# Antibody variants against an archaeal DUF4258 domain-containing protein

The target is a DUF4258 domain-containing protein from Archaea.

Target sequence: MKITFTFHAEERLKKRKLLKEEVIEAIEHPDKTIKKHGSYYYQKNLGRGIIEVVCEKTEKSLNVITIYWL

Starting antibody Fv (heavy chain H: and light chain L:, each numbered sequentially): VH: EVQLVQSGAEVKKPGASVKVSCKASGYTFTDYIIHWVRQAPGQGLEWIGGINPDDGETYYRRKFQGRVTMTADTSTSTVYMELSSLRSEDTAVYYCARKRDSDDDSGNGLAYWGQGTLVTVSS VL: DVQVTQSPSSLSASVGDRVTITCRSSQSLLNPLGYNGLSWYLHKPGKAPQLLIYDASTRESGVPDRFSGSGSGTDFTLTISSLQPEDFATYYCLQGYSNNMTFGQGTKVEIK

Structure prediction before any mutation:
Amino acid sequence: MKITFTFHAEERLKKRKLLKEEVIEAIEHPDKTIKKHGSYYYQKNLGRGIIEVVCEKTEKSLNVITIYWL
Amino acid sequence: EVQLVQSGAEVKKPGASVKVSCKASGYTFTDYIIHWVRQAPGQGLEWIGGINPDDGETYYRRKFQGRVTMTADTSTSTVYMELSSLRSEDTAVYYCARKRDSDDDSGNGLAYWGQGTLVTVSS
Amino acid sequence: DVQVTQSPSSLSASVGDRVTITCRSSQSLLNPLGYNGLSWYLHKPGKAPQLLIYDASTRESGVPDRFSGSGSGTDFTLTISSLQPEDFATYYCLQGYSNNMTFGQGTKVEIK
């Protein structure tokens, strides 16, 4: 499944000092996954903090809407 | 104060290429995607694409794929849009633009615009 | 590709009239956080476009309160509650939900 990023998520990566690789790791190997109304919330402890990745699933891709620190 | 300052007007012949610059100031250049929008005479606004200056990732509207190249120079805080194989229908005013930012929203509005660059393609 | 259709293509109105412009998207623009990836612009010849409304309904700073936006998902409306002489312009909606953008065709508002 292809992982894509919104323009919003792209800009938030830089502002929140996160790498796409870290976000992809959280999606592929999450500590916790919450499914809510067709949306997916992946949580991962990166060692320096816990992130939550907000995604929506489409037929062909998983689209990263935003990312933030918990 | 955020500013986007574009290069001057260009006159080109069909088949040539044009490269328009957009110099950014008043913010951290690598934090925001720069978008390009054009308007041909008598036509509506048309999104061409965008570039993330942080990693150079580009996003092109399908109809321009293969003819447009966007680049960023972080040392000068400048984005370039090059359009090749020019046709008369490429005559337009070309704008660079940047999204607004707010901690409380999706950030989808293009709040900051360059002054526009007229590109004229004529034989 | 996300299609965006504006209506009407043009209209004529008098100063003081209420004007409404609609924008319809082929796909929902409502994200999981409750924000809509839709914005409205005013464009006059010789000037850069001006952002009026973002996130479907939030007015940009410095924009007069006669401009309001509404709608969610696929159907959106820009309203000018009392048209002023300076509101003679072409108006555009823009979808920017994911990693592409699509302008509506535009609505030319002419003052009678």
């Amino acid at each position: 499944m292809k992982i894509t990023f919104t323009f919003h998520a792209e800009e938030r990566l830089k502002k929140r000092k996160l790498l796409k690789e870290e976000v992809i790791e959280a999606i592929e190997h999450p500590d916790k996954t919450i499914k809510k109304h067709g949306s997916y919330y992946y949580q991962k402890n990166l060692g320096r903090g816990i992130i939550e990745v907000v995604c929506e699933k489409t037929e062909k891709s998983l689209n990263v809407i935003t990312i933030y620190w918990l | 104060e955020v500013q986007l300052v574009q290069s001057g007007a260009e006159v080109k012949k069909p088949g040539a290429s044009v490269k328009v610059s957009c110099k950014a100031s008043g913010y951290t250049f690598t934090d925001y995607i720069i978008h390009w929008v054009r308007q041909a005479p008598g036509q509506g606004l048309e999104w061409i694409g965008g570039i993330n200056p942080d990693d150079g990732e580009t996003y092109y509207r399908r109809k321009f794929q293969g003819r447009v190249t966007m680049t960023a120079d972080t040392s000068t805080s400048t984005v370039y849009m090059e359009l090749s194989s020019l046709r008369s229908e490429d005559t337009a005013v070309y704008y660079c633009a940047r999204k607004r930012d707010s901690d409380d929203d999706s950030g989808n509005g293009l709040a900051y615009w360059g002054q526009g660059t007229l590109v004229t393609v004529s034989s | 590709d996300v299609q965006v259709t504006q209506s009407p293509s043009s209209l004529s109105a008098s100063v003081g009239d209420r004007v409404t412009i609609t924008c319809r998207s082929s796909q929902s623009l409502l994200n999981p956080l409750g924000y809509n990836g839709l914005s409205w612009y005013l464009h006059k010849p010789g000037k850069a476009p001006q952002l009026l409304i973002y996130d479907a309904s939030t007015r940009e700073s410095g924009v007069p309160d006669r401009f309001s936006g509404s709608g969610s998902g696929t159907d959106f409306t820009l309203t000018i509650s009392s048209l002023q002489p300076e509101d003679f312009a072409t108006y555009y909606c823009l979808q920017g939900y994911s990693n592409n953008m699509t302008f509506g065709q535009g609505t030319k508002v002419e003052i009678k």

All structures and effects here come from a structure prediction model, and real binding may differ.

## Trial 1

Two substitutions, I to V at position H:33 and D to P at position H:54, give a large predicted loss. H:I33 rests against the target's F7, E10 and E11, while H:D54 forms a salt bridge with K14. The variant cannot be placed reliably. Valine offers less hydrophobic surface and proline removes the charge, so either could be responsible.

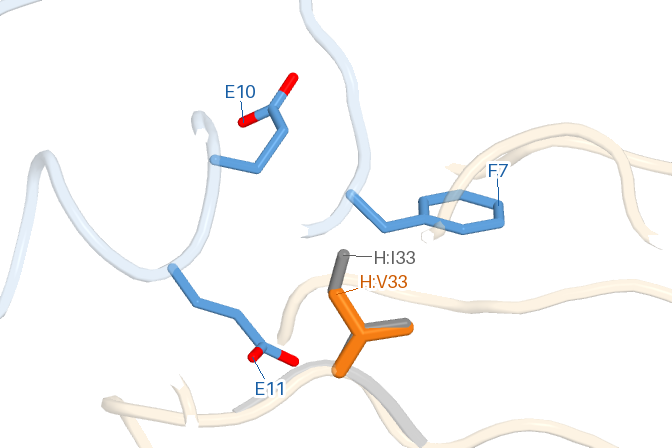
I to V at position H:33, overlaid on the earlier pose, with the old side chain gray, the new one orange and target F7, E10 and E11 blue. The close-ups each come from a single predicted structure, whose polar contacts are dashed; the discussion ignores those that don't recur across predictions.

## Trial 2

Changing S to T at position H:106 of the starting design is expected to hurt. This CDR-H3 serine only grazes the target's H8, yet with threonine the binding pose becomes uncertain. So faint a contact does not explain the cost of one extra methyl group.

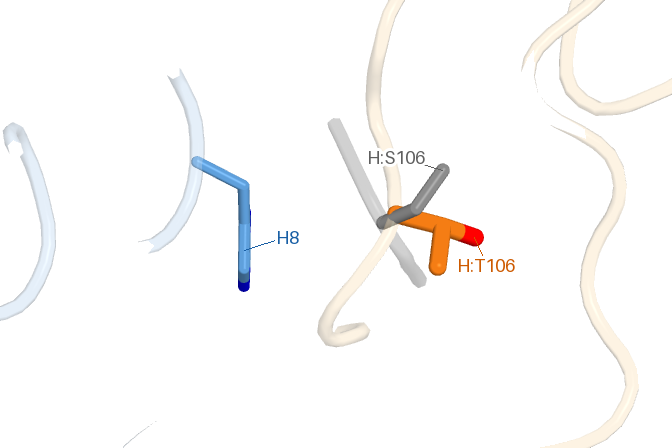
S to T at position H:106, beside target H8.

## Trial 3

With I to T at position H:33 and S to R at position L:98, computed binding falls far below that of the start. L:S98, in CDR-L3, makes a main-chain hydrogen bond to the backbone of target F7 and another hydrogen bond to N63. Arginine may be too bulky for such a close approach, but no dependable pose emerges, and the heavy-chain substitution could account for the loss.

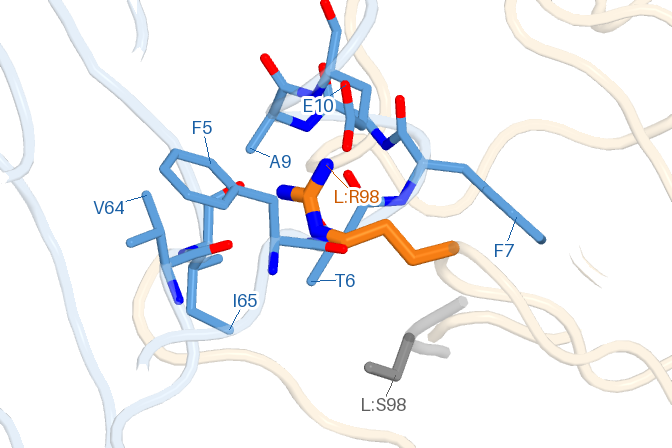
S to R at position L:98, overlaid on the earlier pose, among target F5 through E10, V64 and I65.

## Trial 4

On its own, I to T at position H:33 is also a large predicted loss. The isoleucine in CDR-H1 lies across target F7, E10 and E11, and replacing it with a smaller, polar residue is enough to leave the pose unresolved. This patch probably needs a sizeable hydrophobic side chain. It also means the previous trial says little about arginine at L:98.

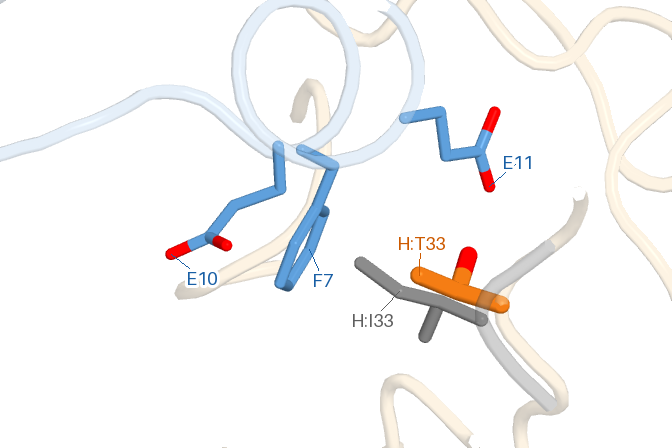
I to T at position H:33, overlaid on the earlier pose, with target F7, E10 and E11.

## Trial 5

Substituting S to N at position H:106 leaves computed binding essentially unchanged. Asparagine brushes the target's H8 as lightly as serine does, adding no evident interaction. The start remains the best design so far.

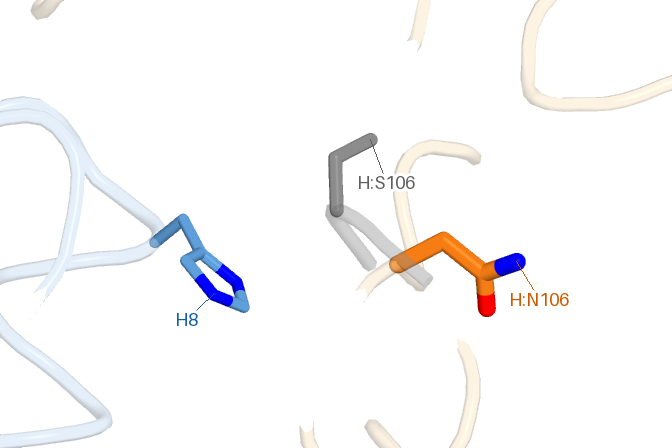
S to N at position H:106, near target H8.

## Trial 6

Computed binding goes up with D to E at position H:31. Aspartate hardly reaches the target's E11, K14 and K15, whereas glutamate lies against both lysines. The extra methylene probably carries the acid closer to this positive patch. Elsewhere, H:E57 gains a salt bridge to target K20 but also approaches the like-charged E10. This becomes the best design so far.

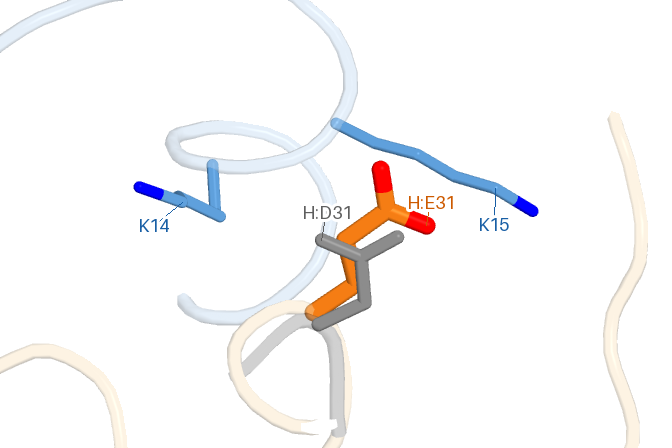
D to E at position H:31, with target K14 and K15.

## Trial 7

In the design carrying H:E31, E to D at position H:57 is expected to hurt badly. Either acid at this CDR-H2 position pairs with the target's K20 while sitting near the negative E10. The shorter side chain may balance attraction and repulsion less well, but the contacts themselves show no difference. Glutamate stays.

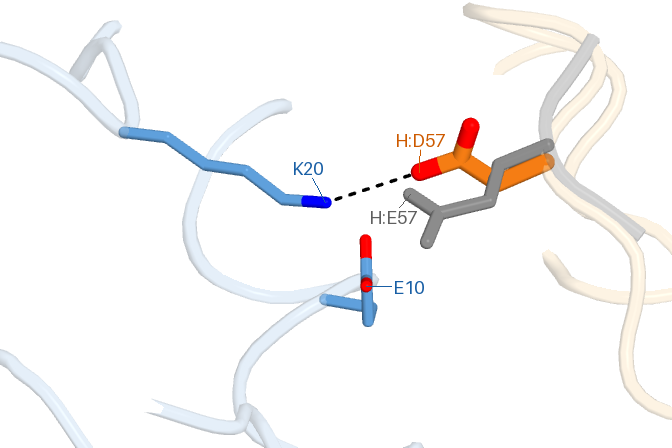
E to D at position H:57, with target E10 and K20.

## Trial 8

Combining S to D at position H:102 with S to H at position L:98 sends computed binding sharply down. In the best design so far, H:S102 has a backbone hydrogen bond with target R12, and L:S98 bonds to F7 and N63. Both serines thus sit close to the target, where larger residues may not fit. The variant's placement is unreliable, and the two effects cannot be separated.

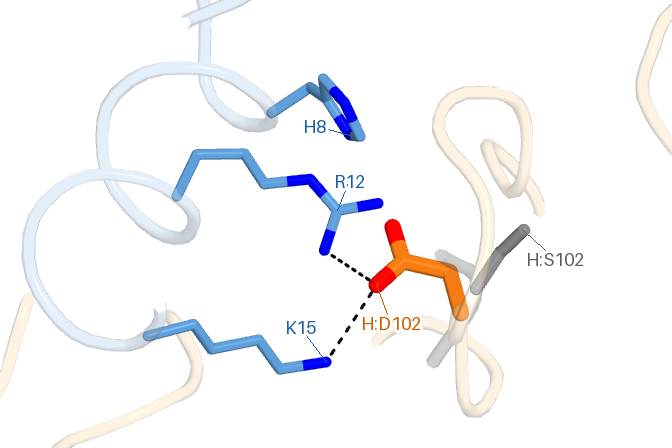
S to D at position H:102, with target H8, R12 and K15.

## Trial 9

Pairing T to Q at position H:30 with S to H at position L:98 produces a large predicted loss. H:T30 only skims the target's K14, while L:S98 holds two hydrogen bonds, and again no trustworthy pose results. Every variant replacing L:S98 has fared much worse, which suggests a need for a small residue there, although none changes it alone.

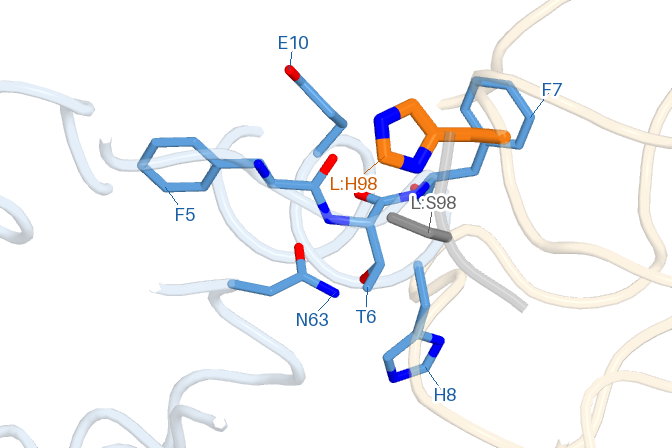
S to H at position L:98, overlaid on the earlier pose, with target F5 through H8, E10 and N63.

## Trial 10

Together, I to L at position H:33 and E to K at position H:57 bring a large predicted gain. Leucine keeps the packing against target F7 and E11 and the backbone hydrogen bond to E11, though it no longer leans on E10. Unlike valine and threonine, it preserves isoleucine's hydrophobic bulk.

H:K57 has little contact with target E10 or K20, but the substitution removes an acid from beside E10, and H:D55 takes over the salt bridge to K20. L:L33 also settles against target T66. Relieved repulsion and a better hydrophobic fit are both plausible, and neither substitution can take sole credit. Both join H:E31 in the best design so far.

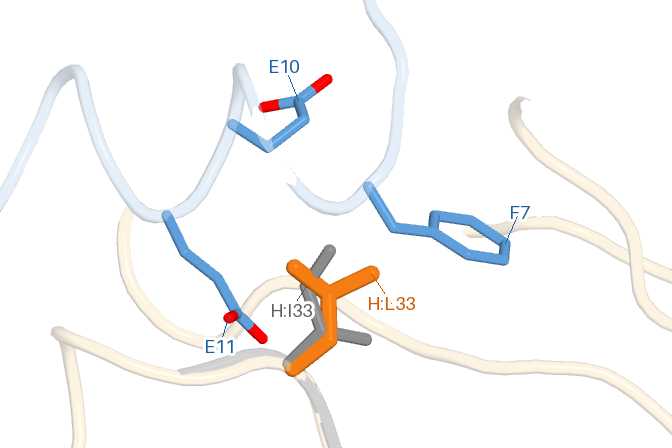
I to L at position H:33, with target F7, E10 and E11.

## Trial 11

Against this new background, D to N at position H:104 lowers computed binding. Its backbone hydrogen bond with target R12 survives, but H:S102 loses its backbone bond with K15, H:D105 stops packing against H8, and L:P32 comes off V54. The negative charge may help seat CDR-H3 against the target's basic R12, K15 and R16, so that neutralizing it shifts other contacts.

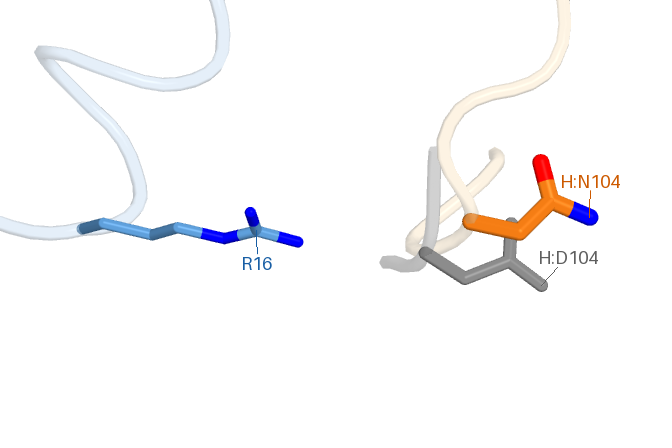
D to N at position H:104, with target R16.

## Trial 12

The substitution D to Q at position H:105 is expected to hurt greatly. Aspartate nestles against the target's H8 and T66, hydrogen-bonds to both, and forms a salt bridge with R16. The longer, neutral glutamine merely brushes H8, T66 and Y68.

H:D104 picks up the bridge to R16 and a backbone bond with H8, but the backbone bonds linking H:S102, H:D103 and H:D104 to target K15, R16 and R12, respectively, disappear. H:D105 appears to anchor the whole loop, and it is retained.

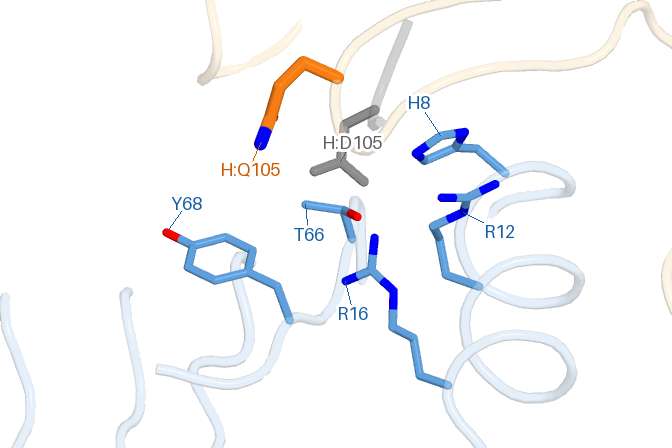
D to Q at position H:105, with target H8, R12, R16, T66 and Y68.

## Trial 13

Computed binding drops steeply with P to Y at position L:32. This CDR-L1 proline fits against S39, V54 and I65 on the target's strands. Tyrosine lies instead against G38, S39 and E56, and neighbouring L:L33 loses its packing with T66. The aromatic ring seems too large for the hydrophobic spot that compact proline covers.

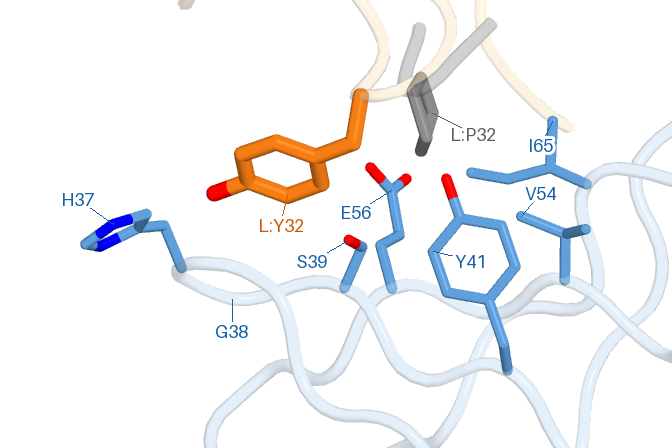
P to Y at position L:32, with target residues including G38, S39, V54, E56 and I65.

## Trial 14

A large predicted loss follows E to R at position H:31. Arginine still lies along the target's K14 and K15, but H:Y32 loses its hydrogen bond and packing with K15, and H:D103 its backbone bond with R16. A positive charge beside two lysines is the likely problem. Taken with the aspartate comparison, this suggests that H:31 benefits from both reach and negative charge.

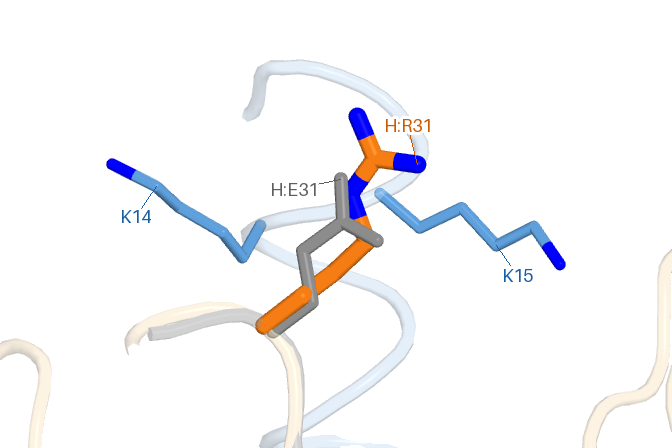
E to R at position H:31, beside target K14 and K15.

## Trial 15

Changing K to Y at position H:99 is expected to help. The lysine forms a salt bridge with target E11 in the starting design, but in the best design so far it scarcely contacts H8 or E11. Tyrosine packs against F7 and E11, probably completing the enclosure around the F7 ring. H:L33 gives up its packing with E11, while H:E31 gains a salt bridge to K15. The substitution is kept.

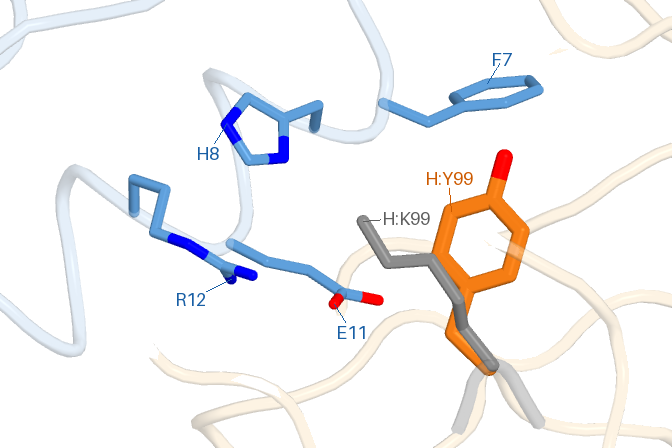
K to Y at position H:99, with target F7, H8, E11 and R12.

## The best design and what the target favors

The best design overall carries H:E31, H:L33, H:K57 and H:Y99, a large predicted gain over the start.

Final sequence: VH: EVQLVQSGAEVKKPGASVKVSCKASGYTFTEYLIHWVRQAPGQGLEWIGGINPDDGKTYYRRKFQGRVTMTADTSTSTVYMELSSLRSEDTAVYYCARYRDSDDDSGNGLAYWGQGTLVTVSS VL: DVQVTQSPSSLSASVGDRVTITCRSSQSLLNPLGYNGLSWYLHKPGKAPQLLIYDASTRESGVPDRFSGSGSGTDFTLTISSLQPEDFATYYCLQGYSNNMTFGQGTKVEIK

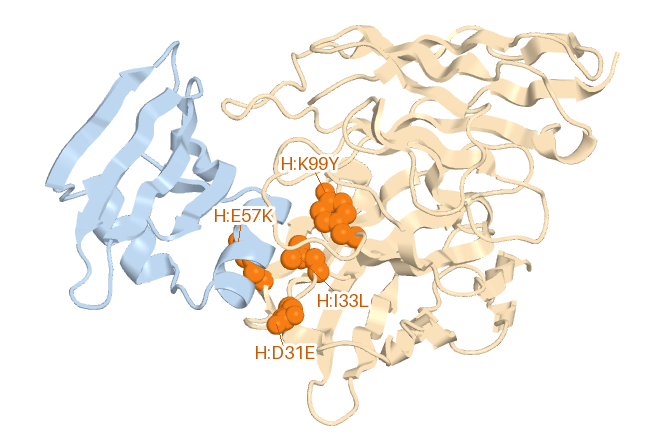
The whole final complex, with the target pale blue, the binder pale orange and side chains that differ from the start as orange spheres.

The predictions favor a hydrophobic and aromatic enclosure for the target's F7, built from H:L33, H:H35, H:W47, H:Y59 and H:Y99, with L:N99 and L:M101 alongside. Position H:33 appears to need a leucine-sized hydrophobe, and H:99 does better with tyrosine than lysine.

They also favor acids facing the target's basic helix: H:D54 at K14, H:E31 and H:D103 at K15, and especially H:D105 at R16, with H:D104 kept charged. Near target E10, the best design uses neutral hydrogen-bonding partners, H:N52 and H:Y59, and drops the acid at H:57. On the light chain, compact L:P32 suits target V54 and I65, and L:S98 is probably best left small.

The changes to avoid, on these predictions, are a small polar residue at H:33, a positive charge at H:31, aspartate at H:57, neutral amides at H:104 or H:105, threonine at H:106 and a bulky aromatic at L:32.